The starting design was a nanobody directed at an XRE-family transcriptional regulator from the Parcubacteria group, or possibly one domain of it.

Target: MGRMIILHRTILQYLIECTQGVKYEFMTDISAKFGKKVKEIRLKKQMSQADLAKVLGVHSTYISGIERGVRNMALKNIERLAKALAVPIEDLIK

Starting nanobody: DVQLVESGGGVVQPGGSLRLSCVASGYTSSILSMGWYRQAPGKEREKVAHIYANGVTIYADSAKGRFTISRDESKNTVYLQMNSLRPEDTAAYYCRADTTSRPGGYWGQGTLVTVSS

Predicted starting complex, target first:
């Protein structure tokens, strides 16, 4: 499966499964993995949470929540996040 | 490909100023941010300042209040104005461009800054 196909299926699966209680637990695992990847890339780029928040135009608590996996990011904002971290969007899903 | 050429390094006394320039050429439309890292002998390369396509600037704590990053109208040249220089600012300064077209981005060859008392 190509990287673009995997990304699209993961995002689609995330959206579909948010409507069910059992799958909420599964979505929490995906959010945790995403948040961990965001943090790893941010630190590699030597950015603070406040720095990333400034580039994105959001409050630093939004970044903190994303990284801890307790806040979901809307689909439209994933591309903006990749640009703010200056990485290909594919790097966010590994 | 993107090519980056730095200039403006030199030797300066403590309290002095220098202005670094970095000119990007080639496939510059792929650039998401440009900025400066520095590396002193025996130390890891550290971020100094970056400017993003949307105009946002980010500074390391060591640079805040003393250094200013800016860019020209074309957005292909960035500058680092370094004021109130101190001996600990002595390092090779490298221009970096983050792009969507190459993992790891692009680096310049570096320009040496020496601050000596």
């Amino acid at each position: 499966m190509g990287r673009m196909i995997i990304l699209h299926r993961t995002i689609l699966q995330y959206l579909i499964e948010c409507t069910q209680g059992v799958k909420y637990e599964f979505m929490t695992d995906i959010s945790a993995k995403f948040g961990k990847k965001v943090k790893e890339i941010r630190l590699k780029k030597q950015m603070s949470q406040a720095d990333l928040a400034k580039v994105l135009g959001v409050h630093s608590t939004y970044i903190s929540g994303i990284e801890r996996g307790v806040r979901n990011m809307a689909l439209k904002n994933i591309e903006r996040l990749a640009k703010a971290l200056a990485v290909p969007i594919e790097d966010l899903i590994k | 490909d993107v090519q980056l050429v730095e200039s403006g390094g030199g030797v300066v006394q403590p309290g002095g100023s220098l202005r670094l320039s970095c000119v990007a050429s080639g496939y510059t439309s792929s650039i998401l941010s440009m900025g400066w890292y520095r590396q002193a002998p025996g130390k890891e390369r550290e971020k100094v300042a970056h400017i993003y396509a949307n105009g946002v600037t980010i500074y390391a704590d060591s640079a805040k209040g003393r250094f200013t990053i800016s860019r020209d109208e074309s957005k292909n040249t960035v500058y680092l104005q370094m004021n109130s220089l101190r001996p600990e600012d002595t390092a090779a300064y490298y221009c970096r461009a983050d792009t969507t077209s190459r993992p790891g981005g692009y680096w310049g060859q570096g320009t040496l800054v020496t601050v000596s008392s």

Residues are numbered sequentially along each chain, without an antibody scheme. All structures and changes in binding described here were predicted, and none was measured.

The nanobody's CDR2 lay along the target helix bearing Asp51, Lys54 and Val55, while its framework residues Arg45 and Lys47 hydrogen-bonded to the target's Gln46. From CDR1, Leu32 rested against the target's Lys83 and Ala86. In CDR3, Asp98 formed a salt bridge with the target's Lys45, which also lay near the like charge of the binder's Arg96.

## Design 1: Thr99Pro

The first swap, Thr99Pro, replaced a CDR3 residue that only grazed the target's Ala86. The variant was predicted to bind less well. Proline made the same marginal contact, so the interface did not explain the loss, although its ring may have constrained the loop unfavorably.

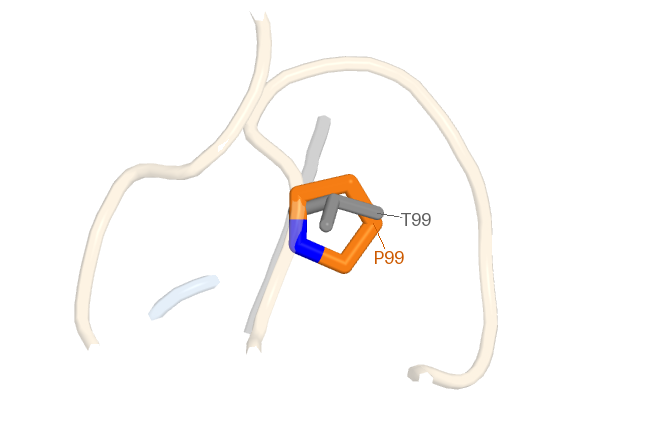
Thr99Pro, with the old side chain gray and the new one orange; target residues, blue in other close-ups, are too distant to be drawn. These views use one predicted model apiece and draw its polar contacts as dashes; the description keeps to bonds found in a majority of the models.

## Design 2: Tyr52Asn

In CDR2, Tyr52Asn removed a ring that lay against the target's Val55. The predicted outcome was a large loss. The variant could not be placed on the target with confidence, suggesting that a small polar amide was a poor substitute for a broad aromatic surface.

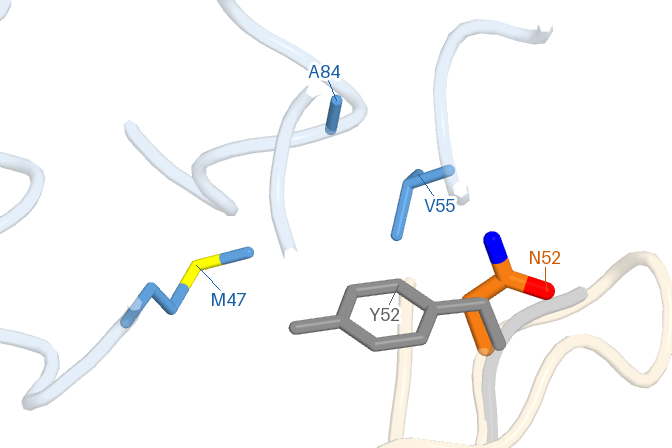
Tyr52Asn, with the target's Met47, Val55 and Ala84.

## Design 3: Asp98Leu

Asp98Leu replaced the acid that paired with the target's Lys45 and touched Ala86. In the prediction, this looked like a step backward. Leucine kept the Ala86 contact but could not form the salt bridge. New hydrogen bonds from the binder's Lys47 and Pro103 to the target's Gln46 and Lys45, respectively, apparently did not compensate.

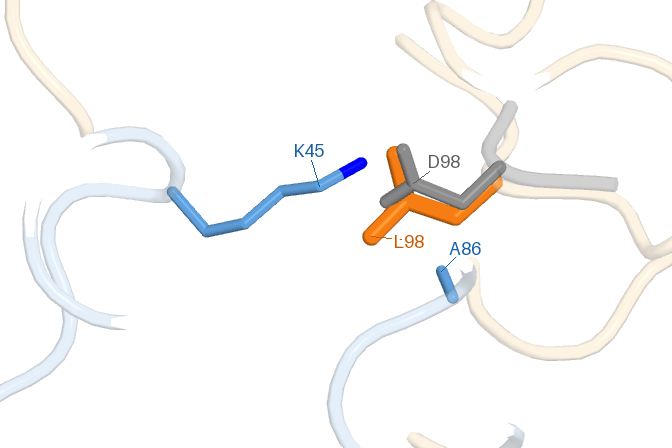
Asp98Leu, with the target's Lys45 and Ala86.

## Design 4: Gly104Asp

Gly104Asp added an acid at a CDR3 position with no lasting hold on the target. There was reason to expect stronger binding, and this became the working design. The aspartate found no consistent partner either, so direct contacts did not account for the gain. General attraction to the lysine-rich target surface was one possibility.

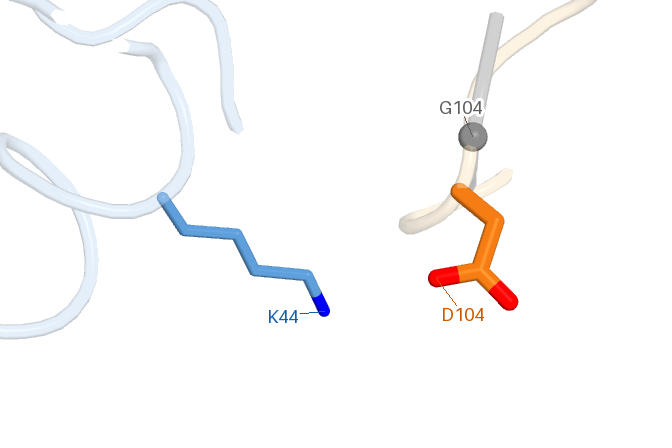
Gly104Asp, with the target's Lys44.

## Design 5: Leu32Glu

Leu32Glu replaced a CDR1 side chain that by now lay against the target's Ala86 and Val87. Introducing it was predicted to raise binding greatly, and it was carried forward. Glutamate settled against the target's Lys83, where its length and charge were plausibly a better match, although no salt bridge was seen. CDR3 also changed: Thr100 reached the target's Lys83 and Pro103 its Val87, while Asp98 lost its salt bridge.

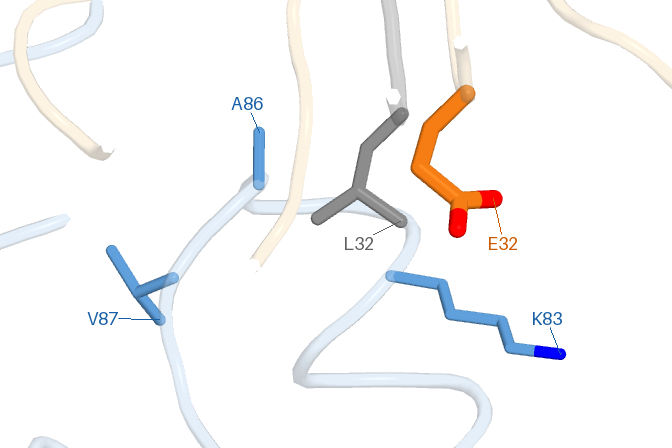
Leu32Glu, with the target's Lys83, Ala86 and Val87.

## Design 6: Thr100Ser

Thr100Ser removed a methyl group from the CDR3 residue resting on the target's Lys83 and Val87. The working design was predicted to remain the better binder. Serine merely brushed those residues and their neighbors. Although the binder's Asp98 regained its salt bridge, the lost nonpolar contact appeared to matter more.

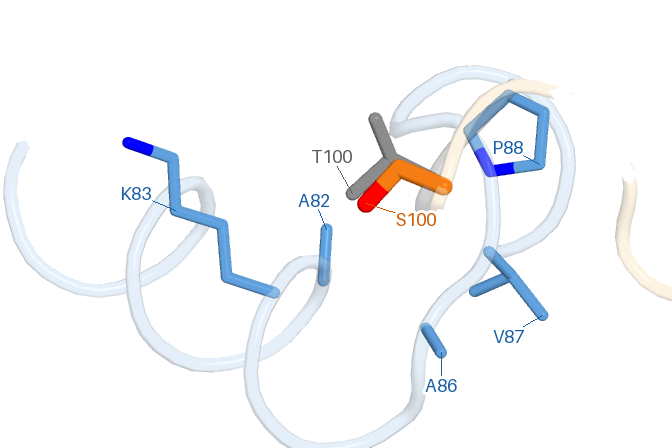
Thr100Ser, with the target's Ala82, Lys83, Ala86, Val87 and Pro88.

## Design 7: Thr100Val

Thr100Val exchanged the hydroxyl of the same threonine, still against the target's Lys83 and Val87, for a methyl group. The variant was predicted to bind about equally well, and threonine stayed. Valine preserved both contacts, suggesting that the position needed bulk more than a hydroxyl.

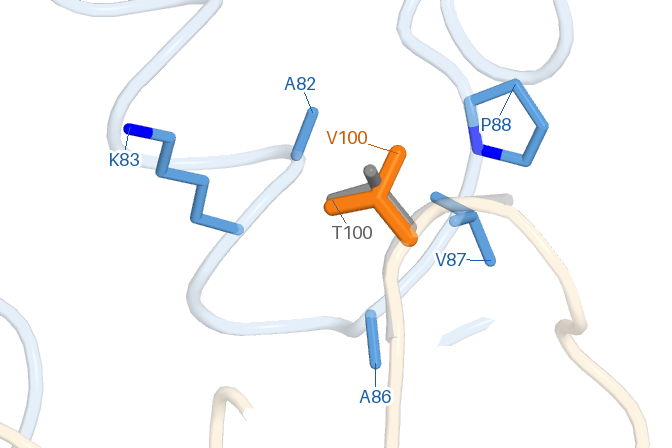
Thr100Val, with the target's Ala82, Lys83, Ala86, Val87 and Pro88.

## Design 8: Asp98Val

Asp98Val altered a residue whose only contact at this stage was the target's Ala86. The computed outcome was a severe loss, and no reliable binding arrangement emerged. Since the working design had no salt bridge here to lose, valine's shorter shape, branched next to the backbone, may have added to any cost of removing the charge.

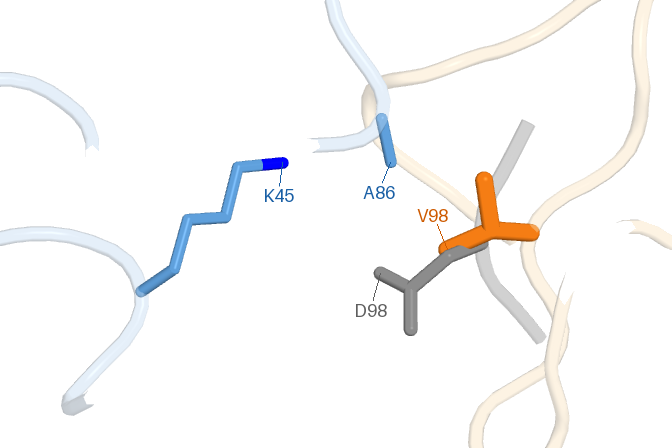
Asp98Val laid onto the earlier design's pose, with the target's Lys45 and Ala86.

## Design 9: Tyr52Phe

Tyr52Phe removed the hydroxyl from the ring lying on the target's Val55. As modelled, this looked like an improvement, and it joined the working design. Phenylalanine kept the contact, while the binder's Ile58 left the target's Lys54 and Val55 for Met47, and Asp98 recovered its salt bridge with Lys45. A wholly nonpolar ring may have seated the binder better against this hydrophobic patch.

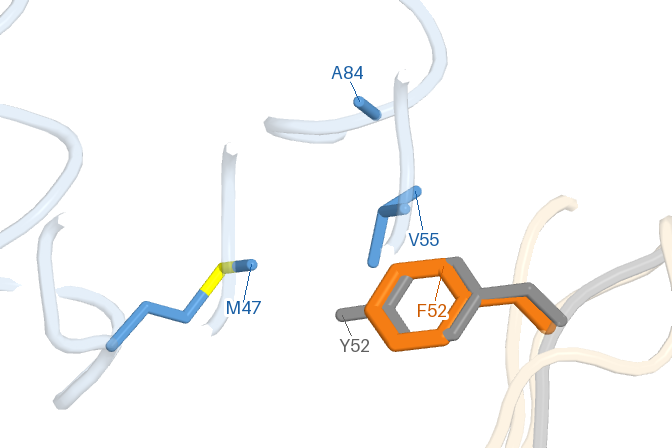
Tyr52Phe, with the target's Met47, Val55 and Ala84.

## Design 10: Ile58Met

Ile58Met changed the CDR2 residue now set against the target's Met47 and Asp51. Much weaker binding was to be expected. Methionine touched the same residues, leaving the loss unexplained by contacts, though its flexible, unbranched chain may have fitted less snugly.

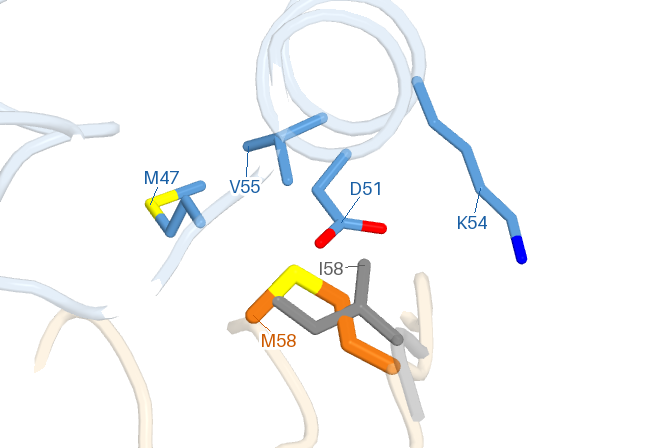
Ile58Met, with the target's Met47, Asp51, Lys54 and Val55.

## Design 11: Pro103Ala

Pro103Ala replaced a CDR3 proline that leaned on the target's Val87 and Pro88 and hydrogen-bonded through its backbone to Lys45. Introducing it lowered predicted binding. Alanine only skimmed this surface and lost the hydrogen bond. The ring had probably both supplied nonpolar contact and held the backbone in position.

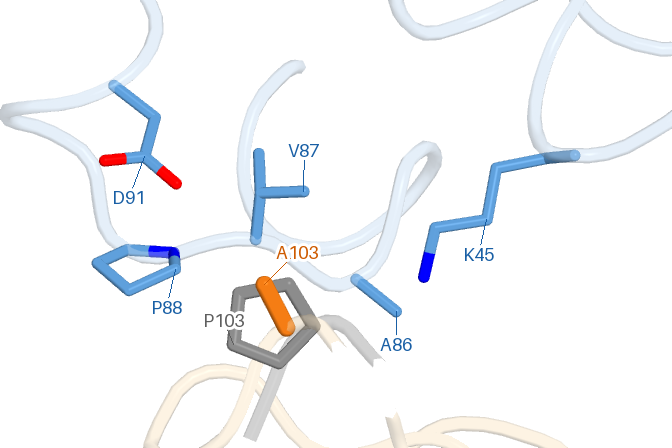
Pro103Ala, with the target's Lys45, Ala86, Val87, Pro88 and Asp91.

## Design 12: Val56Trp

Val56Trp enlarged a CDR2 residue nestled against the target's Lys54 and Val55. The working design was predicted to be by far the better binder. Tryptophan kept only the Lys54 contact, probably because it was too bulky to sit close to the helix.

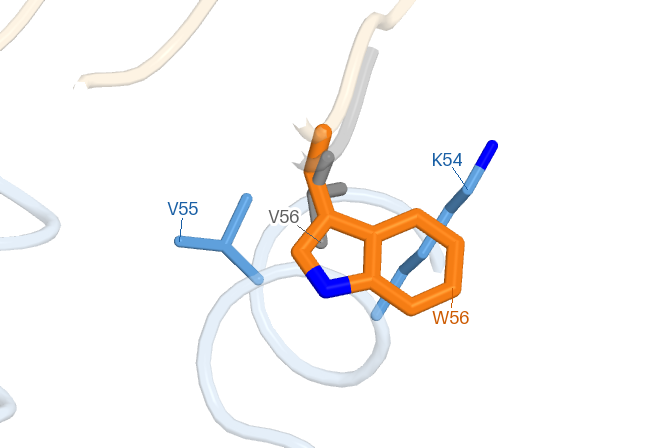
Val56Trp, with the target's Lys54 and Val55.

## Design 13: Ile58Val

Ile58Val shortened by one carbon the side chain touching the target's Met47 and Asp51. The variant was predicted to bind less well. Valine retained Asp51 but no longer reached Met47. Taken with the methionine result, this suggested that both isoleucine's reach and its branching mattered.

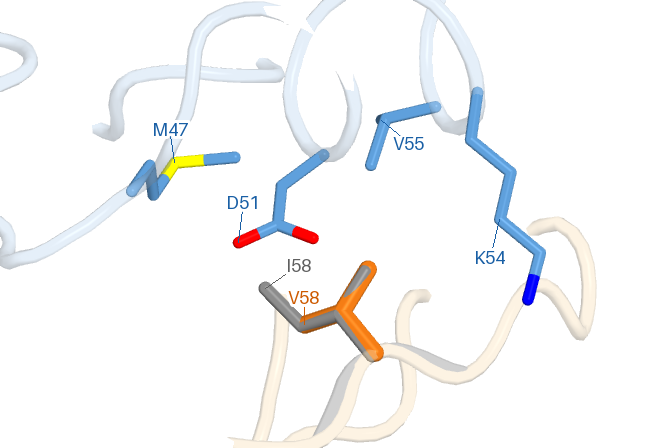
Ile58Val, with the target's Met47, Asp51, Lys54 and Val55.

## Design 14: Asp98Ser

Asp98Ser replaced the aspartate, once more paired with the target's Lys45 and touching Ala86. The predicted outcome was a large loss. Serine gave up the salt bridge and scarcely reached Ala86. The binder's Thr100 also lost its contacts, and its Lys47 a hydrogen bond. Although the binder's Glu32 gained a salt bridge to the target's Lys83 and Phe52 reached Ala84, the small neutral residue seemed to unsettle the wider interface.

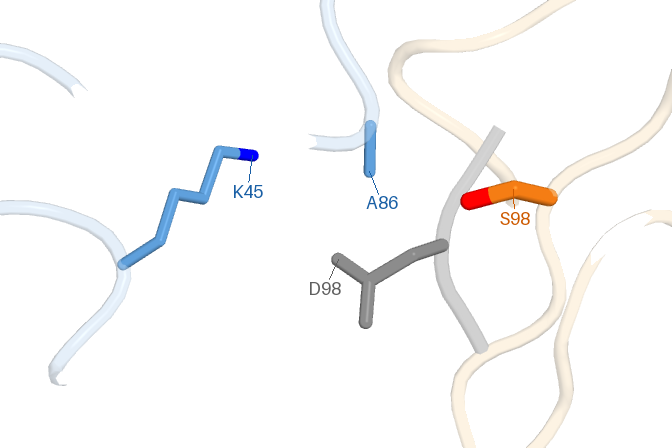
Asp98Ser, with the target's Lys45 and Ala86.

## Design 15: Asp98Asn

Asp98Asn neutralized the same residue beside the target's Lys45 and Ala86 while preserving its shape. In the prediction, it looked like a step backward. Asparagine kept the Ala86 contact without the salt bridge, pointing to a role for the charge itself. Shape probably counted too, since asparagine and leucine, which branch where aspartate does, cost less than serine and valine.

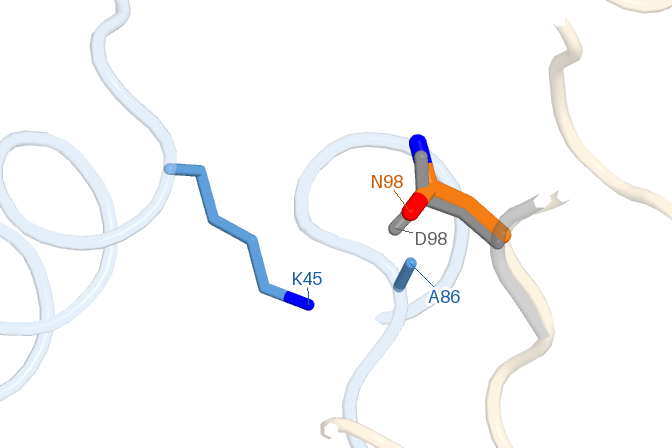
Asp98Asn, with the target's Lys45 and Ala86.

## Design 16: Thr100Arg

Thr100Arg placed a long, basic side chain where threonine touched the target's Lys83, Ala86 and Val87. Binding was expected to be neither stronger nor weaker, and threonine was retained. Arginine kept those contacts, formed a salt bridge with the target's Glu79 and hydrogen-bonded to the Val87 backbone. The binder's Glu32 also paired with Lys83 and reached Ala86, while Pro103 lost the target's Pro88. The cost of ordering a flexible side chain may have helped cancel the gains.

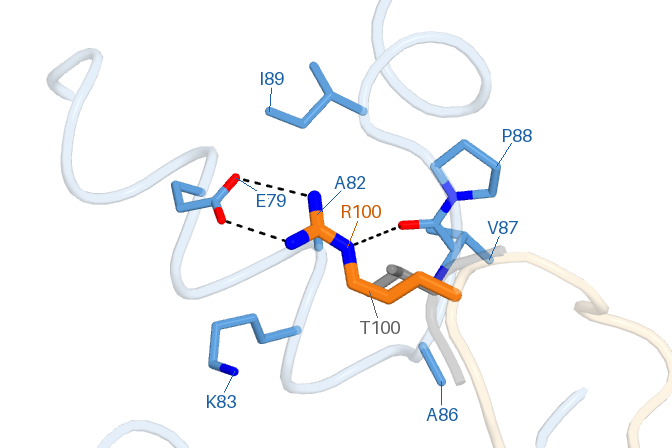
Thr100Arg, with target residues including Glu79, Lys83, Ala86 and Val87.

## Design 17: Glu32Ala

Glu32Ala cut back the CDR1 side chain lying against the target's Lys83. Introducing it was predicted to lower binding sharply. Alanine made only glancing contact with Lys83 and Ala86, and the binder's Pro103 lost its hold on the target's Lys45 and Val87. Together with the earlier leucine, this suggested that glutamate both suited the lysine and helped position CDR3.

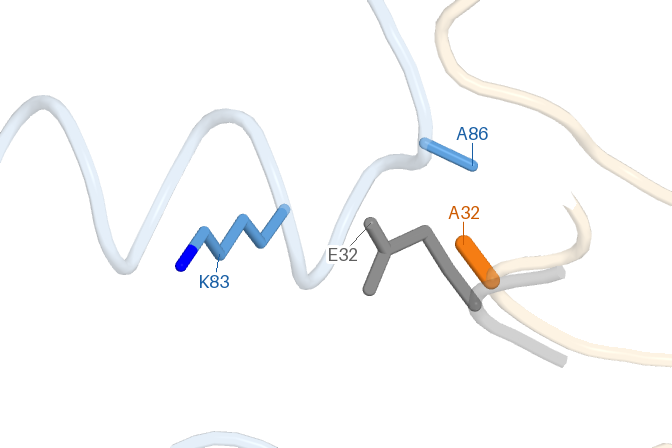
Glu32Ala, with the target's Lys83 and Ala86.

## Design 18: Phe52Ile

Phe52Ile exchanged the ring on the target's Val55 for a branched aliphatic group. The working design was predicted to remain much the better binder. As with asparagine, no dependable placement was found, implying that the position required a flat aromatic ring and that hydrophobicity alone was insufficient.

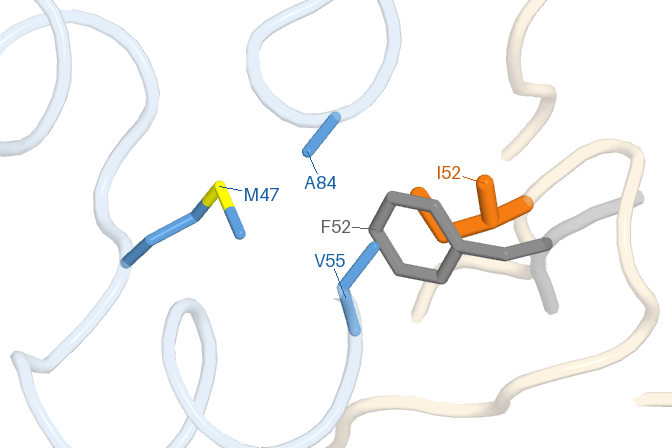
Phe52Ile, with the target's Met47, Val55 and Ala84.

## The final design and the target's preferences

The best design overall was Design 9, which combined Gly104Asp, Leu32Glu and Tyr52Phe.

Final nanobody: DVQLVESGGGVVQPGGSLRLSCVASGYTSSIESMGWYRQAPGKEREKVAHIFANGVTIYADSAKGRFTISRDESKNTVYLQMNSLRPEDTAAYYCRADTTSRPDGYWGQGTLVTVSS

It was predicted to bind far better than the starting design, through a confidently modelled interface. Here the binder's Asp104 formed a salt bridge with the target's Lys44, a contact not seen when the swap was introduced.

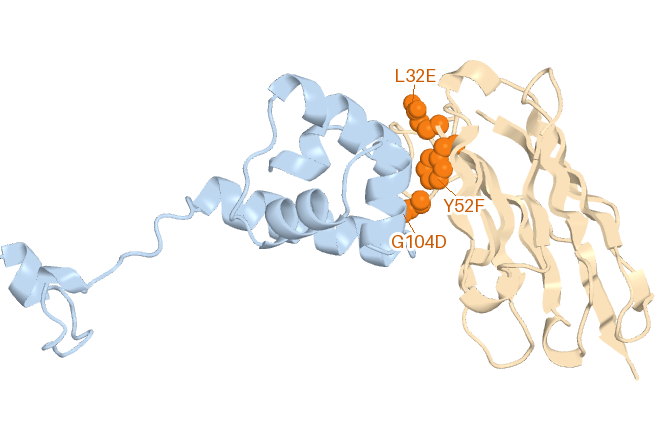
The final complex, with the target pale blue, the binder pale orange and the side chains that differ from the start as orange spheres.

The predictions favored acids facing the target's lysines: the binder's Glu32 at Lys83, Asp98 at Lys45 and Asp104 at Lys44. Around the target's Met47 and Val55, they favored closely fitted nonpolar residues, namely phenylalanine at binder position 52, a compact valine at 56 and isoleucine at 58. Against the target's Val87, they preferred proline at 103 and enough bulk at 100, where threonine, valine and arginine served about equally. Hydrogen bonds from the binder's Arg45, Lys47, Asn54 and Thr57 persisted in the final model, but these positions were never varied.

The predictions argued most strongly against losing the ring at 52, placing tryptophan at 56 or methionine at 58, and shrinking the acids at 32 or 98 to small neutral residues. They also disfavored proline at 99 and every tested replacement of Asp98.